# Designing a minibinder for phosphinothricin N-acetyltransferase

The target is phosphinothricin N-acetyltransferase from Bifidobacterium tsurumiense.

Target sequence: MISIERDCYGYVKYRVRTILGMATIRMAQDSDIQAITDIYNQAVSAGGSTADLQPRTIEQRLEWVHSHTPREQYPVMVMEENHQVVAFGSLSRFHPRSGYDGVVELSYYVDESARGHGIATEMVQWLLDEAKHRGHRMATALIFADNAGSIALMEHYGFSRFGLLPRACYDGSRFLDMSYWCKEL

Starting binder, 66 residues: SELARELEREKQKVLAQVAADPKQKSFIFTVRGQRYLLEVNPEFSEEETAEAVREAFADLYEVLSQ

In silico complex, binder last:
Amino acid sequence: MISIERDCYGYVKYRVRTILGMATIRMAQDSDIQAITDIYNQAVSAGGSTADLQPRTIEQRLEWVHSHTPREQYPVMVMEENHQVVAFGSLSRFHPRSGYDGVVELSYYVDESARGHGIATEMVQWLLDEAKHRGHRMATALIFADNAGSIALMEHYGFSRFGLLPRACYDGSRFLDMSYWCKEL
Amino acid sequence: SELARELEREKQKVLAQVAADPKQKSFIFTVRGQRYLLEVNPEFSEEETAEAVREAFADLYEVLSQ
Repeated sequence: MISIERDCYGYVKYRVRTILGMATIRMAQDSDIQAITDIYNQAVSAGGSTADLQPRTIEQRLEWVHSHTPREQYPVMVMEENHQVVAFGSLSRFHPRSGYDGVVELSYYVDESARGHGIATEMVQWLLDEAKHRGHRMATALIFADNAGSIALMEHYGFSRFGLLPRACYDGSRFLDMSYWCKEL
Repeated sequence: SELARELEREKQKVLAQVAADPKQKSFIFTVRGQRYLLEVNPEFSEEETAEAVREAFADLYEVLSQ
């Protein structure tokens, strides 16, 4: 386990550390749907990272995976560590009108047990690389404005906030602001 | 050494990422089968980021070569 931090004049210059495990990232298969559903429903239950208020069924998540068509342009992917799915992510069509072709929304979710180990960062890096490889021209992310972790990750990958929709999304008790982020590829 | 050559290859990959996207401040790389996360101060310019990358790889070499 290695962790190196360099500071200068009261602020951090950089930090480098080991990330757990030997993870692989691959296209999602229908056999992954239980894990995808479980991970997604963890985010639903925790709140603050998805607009769905109720847990999704396996059928609903399978329909969601299959709605990512054509899959060559809009993949759903999983990260596997020690033969277990620990994260999933996607590139989704930003808008159905063809003038928006090449603009994708990225999303990612990490299993609770695997958080804090750089998996979200690895998913974002991989999704951006895949978006570029697949010929997309812009990545977007829609993030609750108080989701500091996801916002920091977007900033670390060079996204810029292009919008804020005040009180856009009900979370079960109050309306939350939604922030809108983009990165040219 | 093999360690030094592997670190140099990975450093050049990260530096290429910095040049392609000067706002990127998080980088993942692999040395000896171990994955690492490098996070650079997000307020840094492209030049400062590249320098931090070089310093981080030099520090990692010192630790791994002991």

The site centers on a target strand running from Y14 to T18, its flanking loops, and helical patches around T121 and H156. The binder lays its second strand alongside the target's, while its first strand, loops and second helix cover the surroundings.

All structures and changes in binding described here are computed, not measured. Each step makes substitutions in the template, the best binder found up to that point.

## Step 1: K23G+E39D

Problem: Imagine a binder that differs from the template only by K23G+E39D. How would its predicted affinity compare?

Solution: It is much higher. Loop residue 23 trades a hydrogen bond to target S160 for a backbone hydrogen bond with target G158, perhaps helped by glycine's flexibility. On the second strand, D39 keeps the backbone pairing with target R15 and the contact with target H156, and adds a salt bridge to R15. This step cannot divide the credit between the substitutions. Both enter the template.

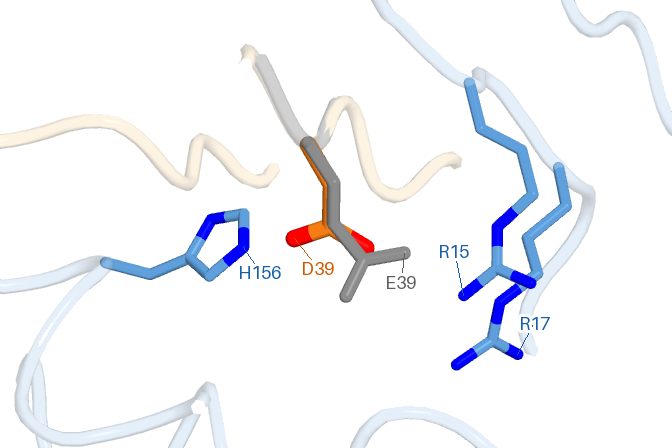
E39D near target R15, R17 and H156, with the old side chain gray, the new one orange and target residues blue. These views use one predicted model apiece and draw its polar contacts as dashes; the text counts only contacts that most of the models share.

## Step 2: Q24M+E55L

Problem: True or false: Q24M+E55L would cost the binder some predicted binding.

Solution: True, and the loss is large. M24 still rests against target Y157 but lacks glutamine's hydrogen bond to target Q125. On the second helix, L55 touches target R6 and Y14 but gives up the salt bridge to target K13 and a backbone hydrogen bond to Y14. Either loss of polar pairing could be responsible. The template stays.

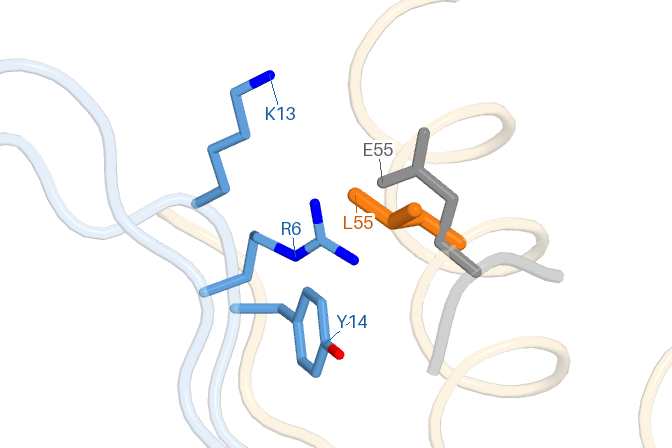
E55L with target R6, K13 and Y14.

## Step 3: Q24D

Problem: If Q24D were made, would you expect a stronger or weaker binder?

Solution: Much weaker in the prediction, with no reliable placement on the target. Aspartate is shorter than glutamine and charged, so it may neither reach target Q125 nor sit comfortably against target Y157. The template keeps Q24.

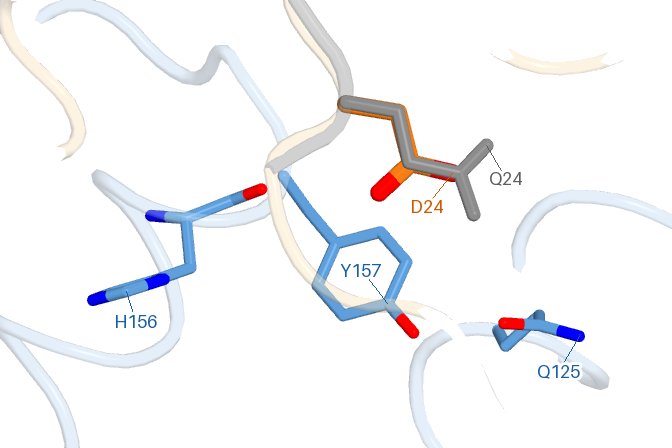
Q24D laid onto the template's pose, beside target Q125, H156 and Y157.

## Step 4: D39E

Problem: Picture the template with only D39E changed. Where does its predicted affinity fall?

Solution: Below the template's. Glutamate keeps the backbone pairing with target R15 and the contact with target H156, but the salt bridge to R15 disappears. Since the charge is the same, the shorter aspartate probably positions its carboxylate better. This reversal isolates a benefit from D39, which is retained.

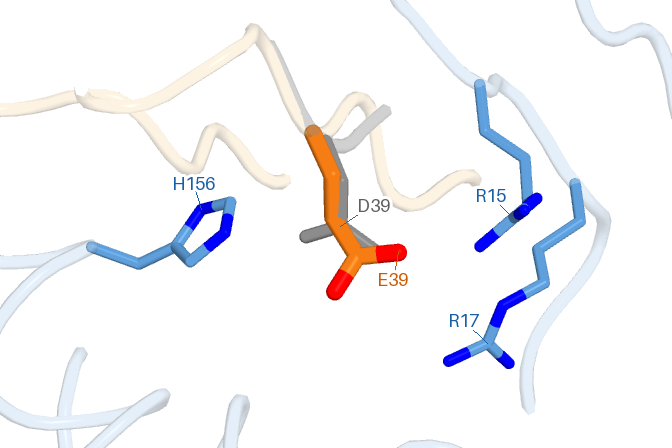
D39E with target R15, R17 and H156.

## Step 5: D39N+E55F

Problem: True or false: the binder is predicted to lose binding with D39N+E55F.

Solution: True, by a wide margin, and its position on the target becomes uncertain. The substitutions remove the negative charges that pair with target R15 and K13. That is a plausible cause, though phenylalanine's bulk could also matter. Neither is kept.

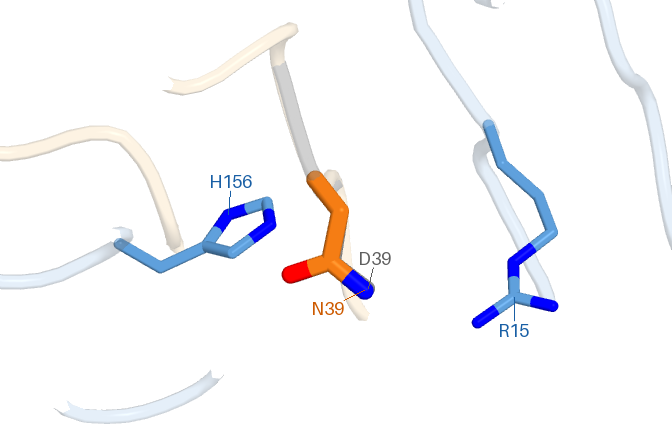
D39N laid onto the template's pose, beside target R15 and H156.

## Step 6: R35Y+L38M

Problem: Would R35Y+L38M give a stronger or weaker predicted binder?

Solution: Far weaker, without a dependable model of the complex. In the template, R35 on the second strand lies against target I19 and M22, hydrogen-bonds to the backbone of target L20 and G21, and forms a salt bridge with target E122. Tyrosine is unlikely to reproduce that network. L38 touches target Y14, and the effect of replacing it cannot be separated. The template stands.

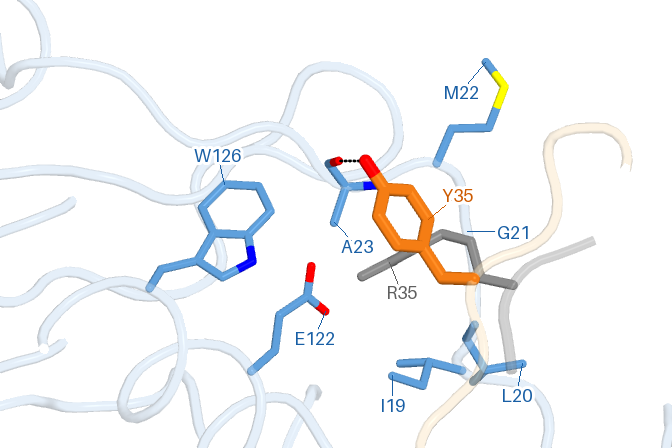
R35Y with target I19, L20, G21, M22 and E122.

## Step 7: I28M

Problem: Suppose I28M is the only difference from the template. How does computed affinity compare?

Solution: It is much lower. On the first strand, M28 still meets target I19, T121 and E122, and also reaches Q125, so the contacts do not explain the drop. Isoleucine's particular shape and its preference for strands may matter. I28 remains.

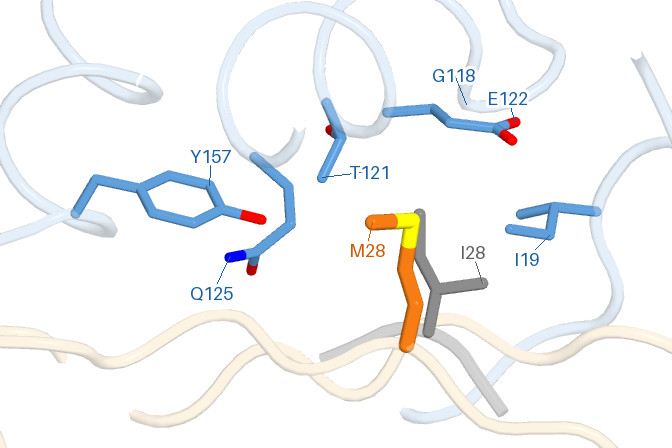
I28M with target I19, T121, E122 and Q125.

## Step 8: R35H+D39L

Problem: True or false: R35H+D39L would reduce predicted binding.

Solution: True, sharply, and no trustworthy bound arrangement emerges. Histidine is shorter than arginine and mostly neutral, making it a poor partner for target E122. Leucine cannot form a salt bridge with target R15. Both ionic links from the second strand are probably lost, with their separate costs unknown. The template is unchanged.

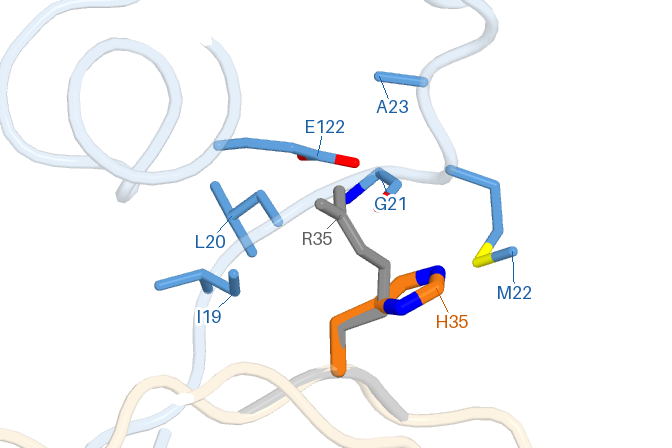
R35H laid onto the template's pose, near target I19, L20, G21 and E122.

## Step 9: F29E+L60T

Problem: With F29E+L60T, should the modelled binder be stronger or weaker?

Solution: Much weaker, and it cannot be placed with confidence. In the template, F29 on the first strand contacts target V16, and L60 on the second helix contacts target I2. Polar replacements may suit these hydrophobic partners poorly, or may unsettle the binder's own fold. Both are discarded.

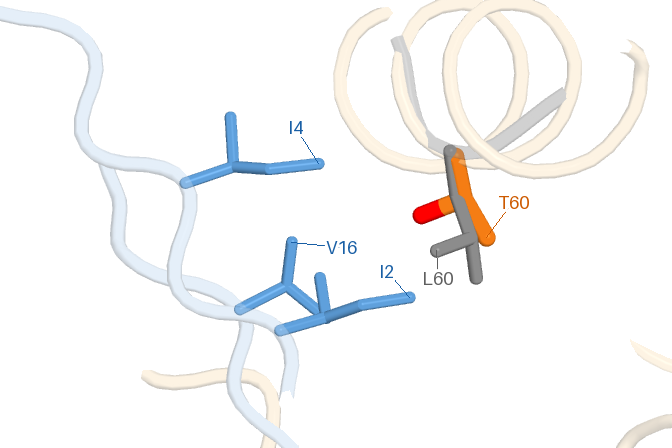
L60T laid onto the template's pose, near target I2, I4 and V16.

## Step 10: F29L+D59K

Problem: Imagine the template carrying F29L+D59K. What happens to predicted affinity?

Solution: It falls. The smaller L29 no longer reaches target V16. On the second helix, K59 still touches target I4 but loses aspartate's salt bridge to target R6 and hydrogen bond to target Y14. A positive charge near R6 may be unfavorable, but either substitution could account for the decline. Neither is carried forward.

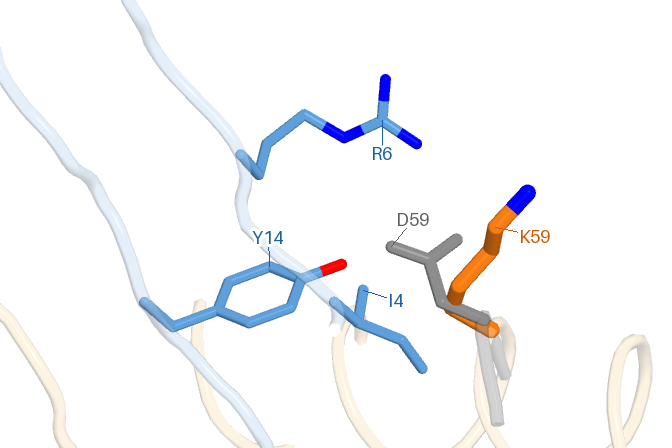
D59K with target I4, R6 and Y14.

## Step 11: V40L+D59L

Problem: True or false: V40L+D59L comes at a cost in predicted binding.

Solution: True, and the cost is large. Residue 40, on the second strand, only grazes the target before and after. L59 leans on target I4 and Y14 without aspartate's polar bonds. Binder F29, N41 and P42 also lose contacts, which suggests a wider shift that either leucine might cause. The template holds.

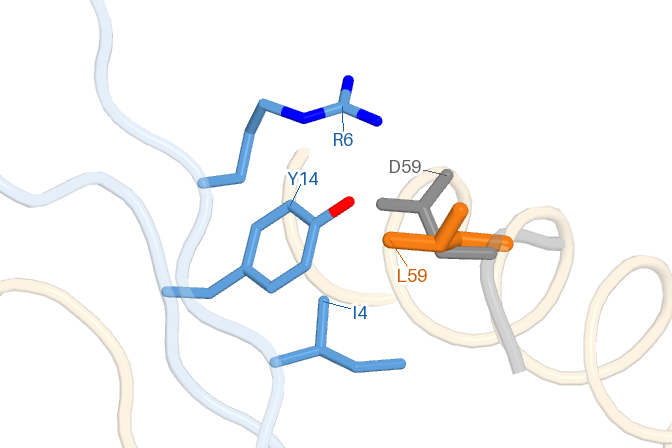
D59L with target I4, R6 and Y14.

## Step 12: Q24T+I28K

Problem: If Q24T+I28K were made, would you call the predicted binder stronger or weaker?

Solution: Far weaker, with its bound position unresolved. Threonine is probably too short to replace glutamine's hydrogen bond to target Q125, while lysine puts a charge where isoleucine lies against target I19 and T121. Both positions have already proved sensitive to single substitutions. Q24 and I28 stay.

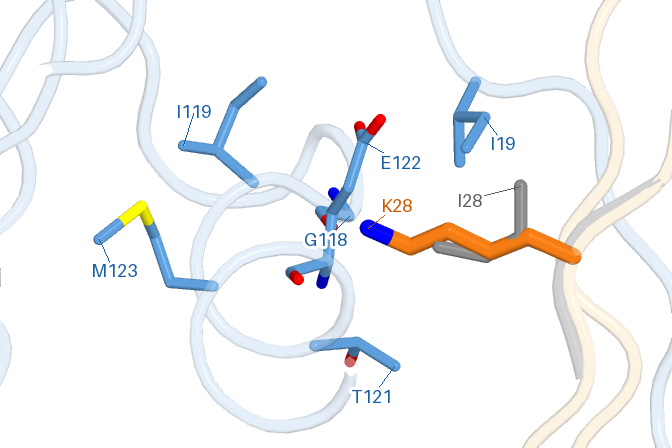
I28K laid onto the template's pose, near target I19, T121 and E122.

## Step 13: F44E+D59N

Problem: Consider a version differing only by F44E+D59N. How would its predicted affinity compare?

Solution: It is higher. Loop residue F44 rests against target K13, whereas E44 only brushes it. N59 gives up the salt bridge to target R6 and makes only slight contact with target Y14. Elsewhere, binder L38, D39 and P42 gain contacts with target V16, Y11 and Y9 respectively, while a few others lapse.

The substituted residues' own contacts do not explain the gain. A negative charge near K13 or a small reseating of the binder may help. The R6 salt bridge appears dispensable, so its loss need not explain the earlier results at position 59. Both substitutions join the template.

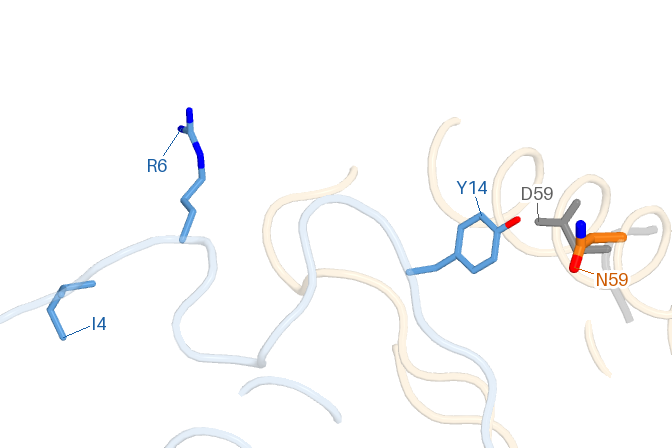
D59N with target I4, R6 and Y14.

## Step 14: I28V+P42A

Problem: True or false: I28V+P42A would give up some computed binding.

Solution: True, a great deal. V28 keeps the contacts with target I19 and E122 and adds a backbone hydrogen bond to Q125. In the loop, P42 sits against target Y9, E155 and H156, whereas A42 merely skims H156. Binder G23 also loses its bond to target G158. Proline's surface and rigidity may be important, but valine's smaller size could contribute too. The template is retained.

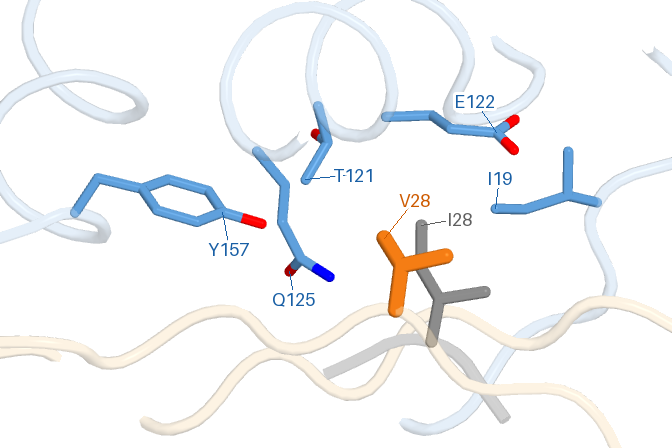
I28V with target I19, T121, E122, Q125 and Y157.

## Step 15: V63A

Problem: Would V63A make a stronger or weaker binder in the prediction?

Solution: Stronger. Neither side chain makes lasting contact with the target, so contacts offer no explanation. Alanine favors helices more than valine does and may steady the end of the second helix. V63A is adopted.

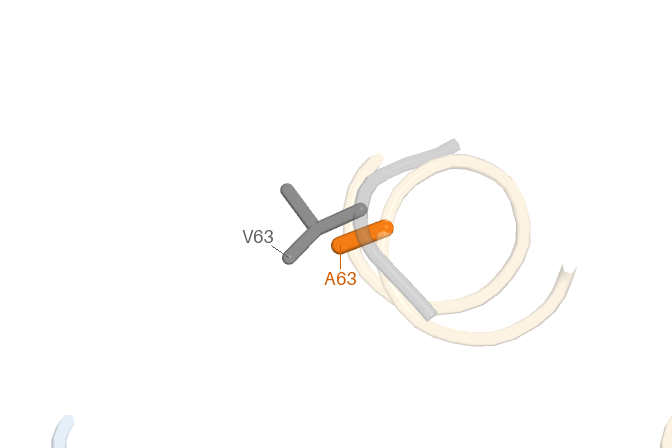
V63A, with no target residue close enough to be drawn.

## The resulting design

The best design carries K23G+E39D+F44E+D59N+V63A. It is predicted to bind much better than the starting binder, and its interface is modelled with confidence.

Final sequence: SELARELEREKQKVLAQVAADPGQKSFIFTVRGQRYLLDVNPEESEEETAEAVREAFANLYEALSQ

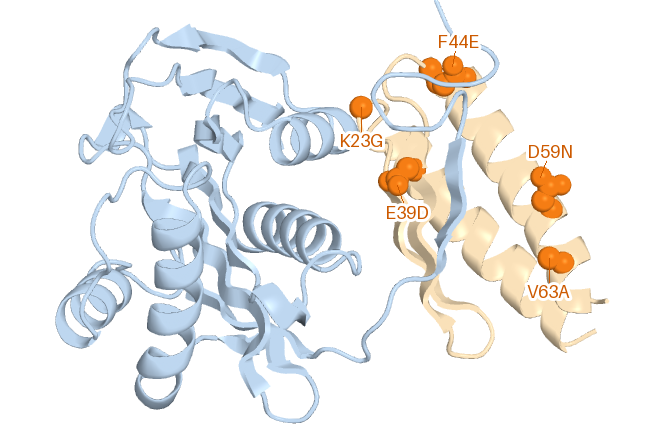
The whole final complex, with the target pale blue, the binder pale orange and side chains that differ from the start as orange spheres.

## What this target wants

The predictions favor a binder strand whose R35, L37 and D39 pair through their backbones with target I19, R17 and R15. Charged side chains flank this pairing: binder R35 meets target E122, D39 meets R15, and E55 meets K13. At position 39, aspartate is preferred to glutamate.

Beside the strand, the models favor isoleucine at binder position 28 against target I19 and T121, and glutamine at 24 against target Y157. Binder G23 bonds to the backbone of target G158, P42 covers target Y9 and H156, and Y36 and L38 cover target V16. A small, neutral polar residue is accommodated at binder position 59, where N59 finally hydrogen-bonds to target Y14, and alanine is preferred at 63. G23, E44 and N59 are supported only in combinations.

The clearest substitutions to avoid are Q24D, I28M and D39E, each predicted to weaken binding on its own. Paired substitutions also argue against removing the charges at binder positions 35, 39 and 55, making F29 and L60 polar, or placing lysine or leucine at 59.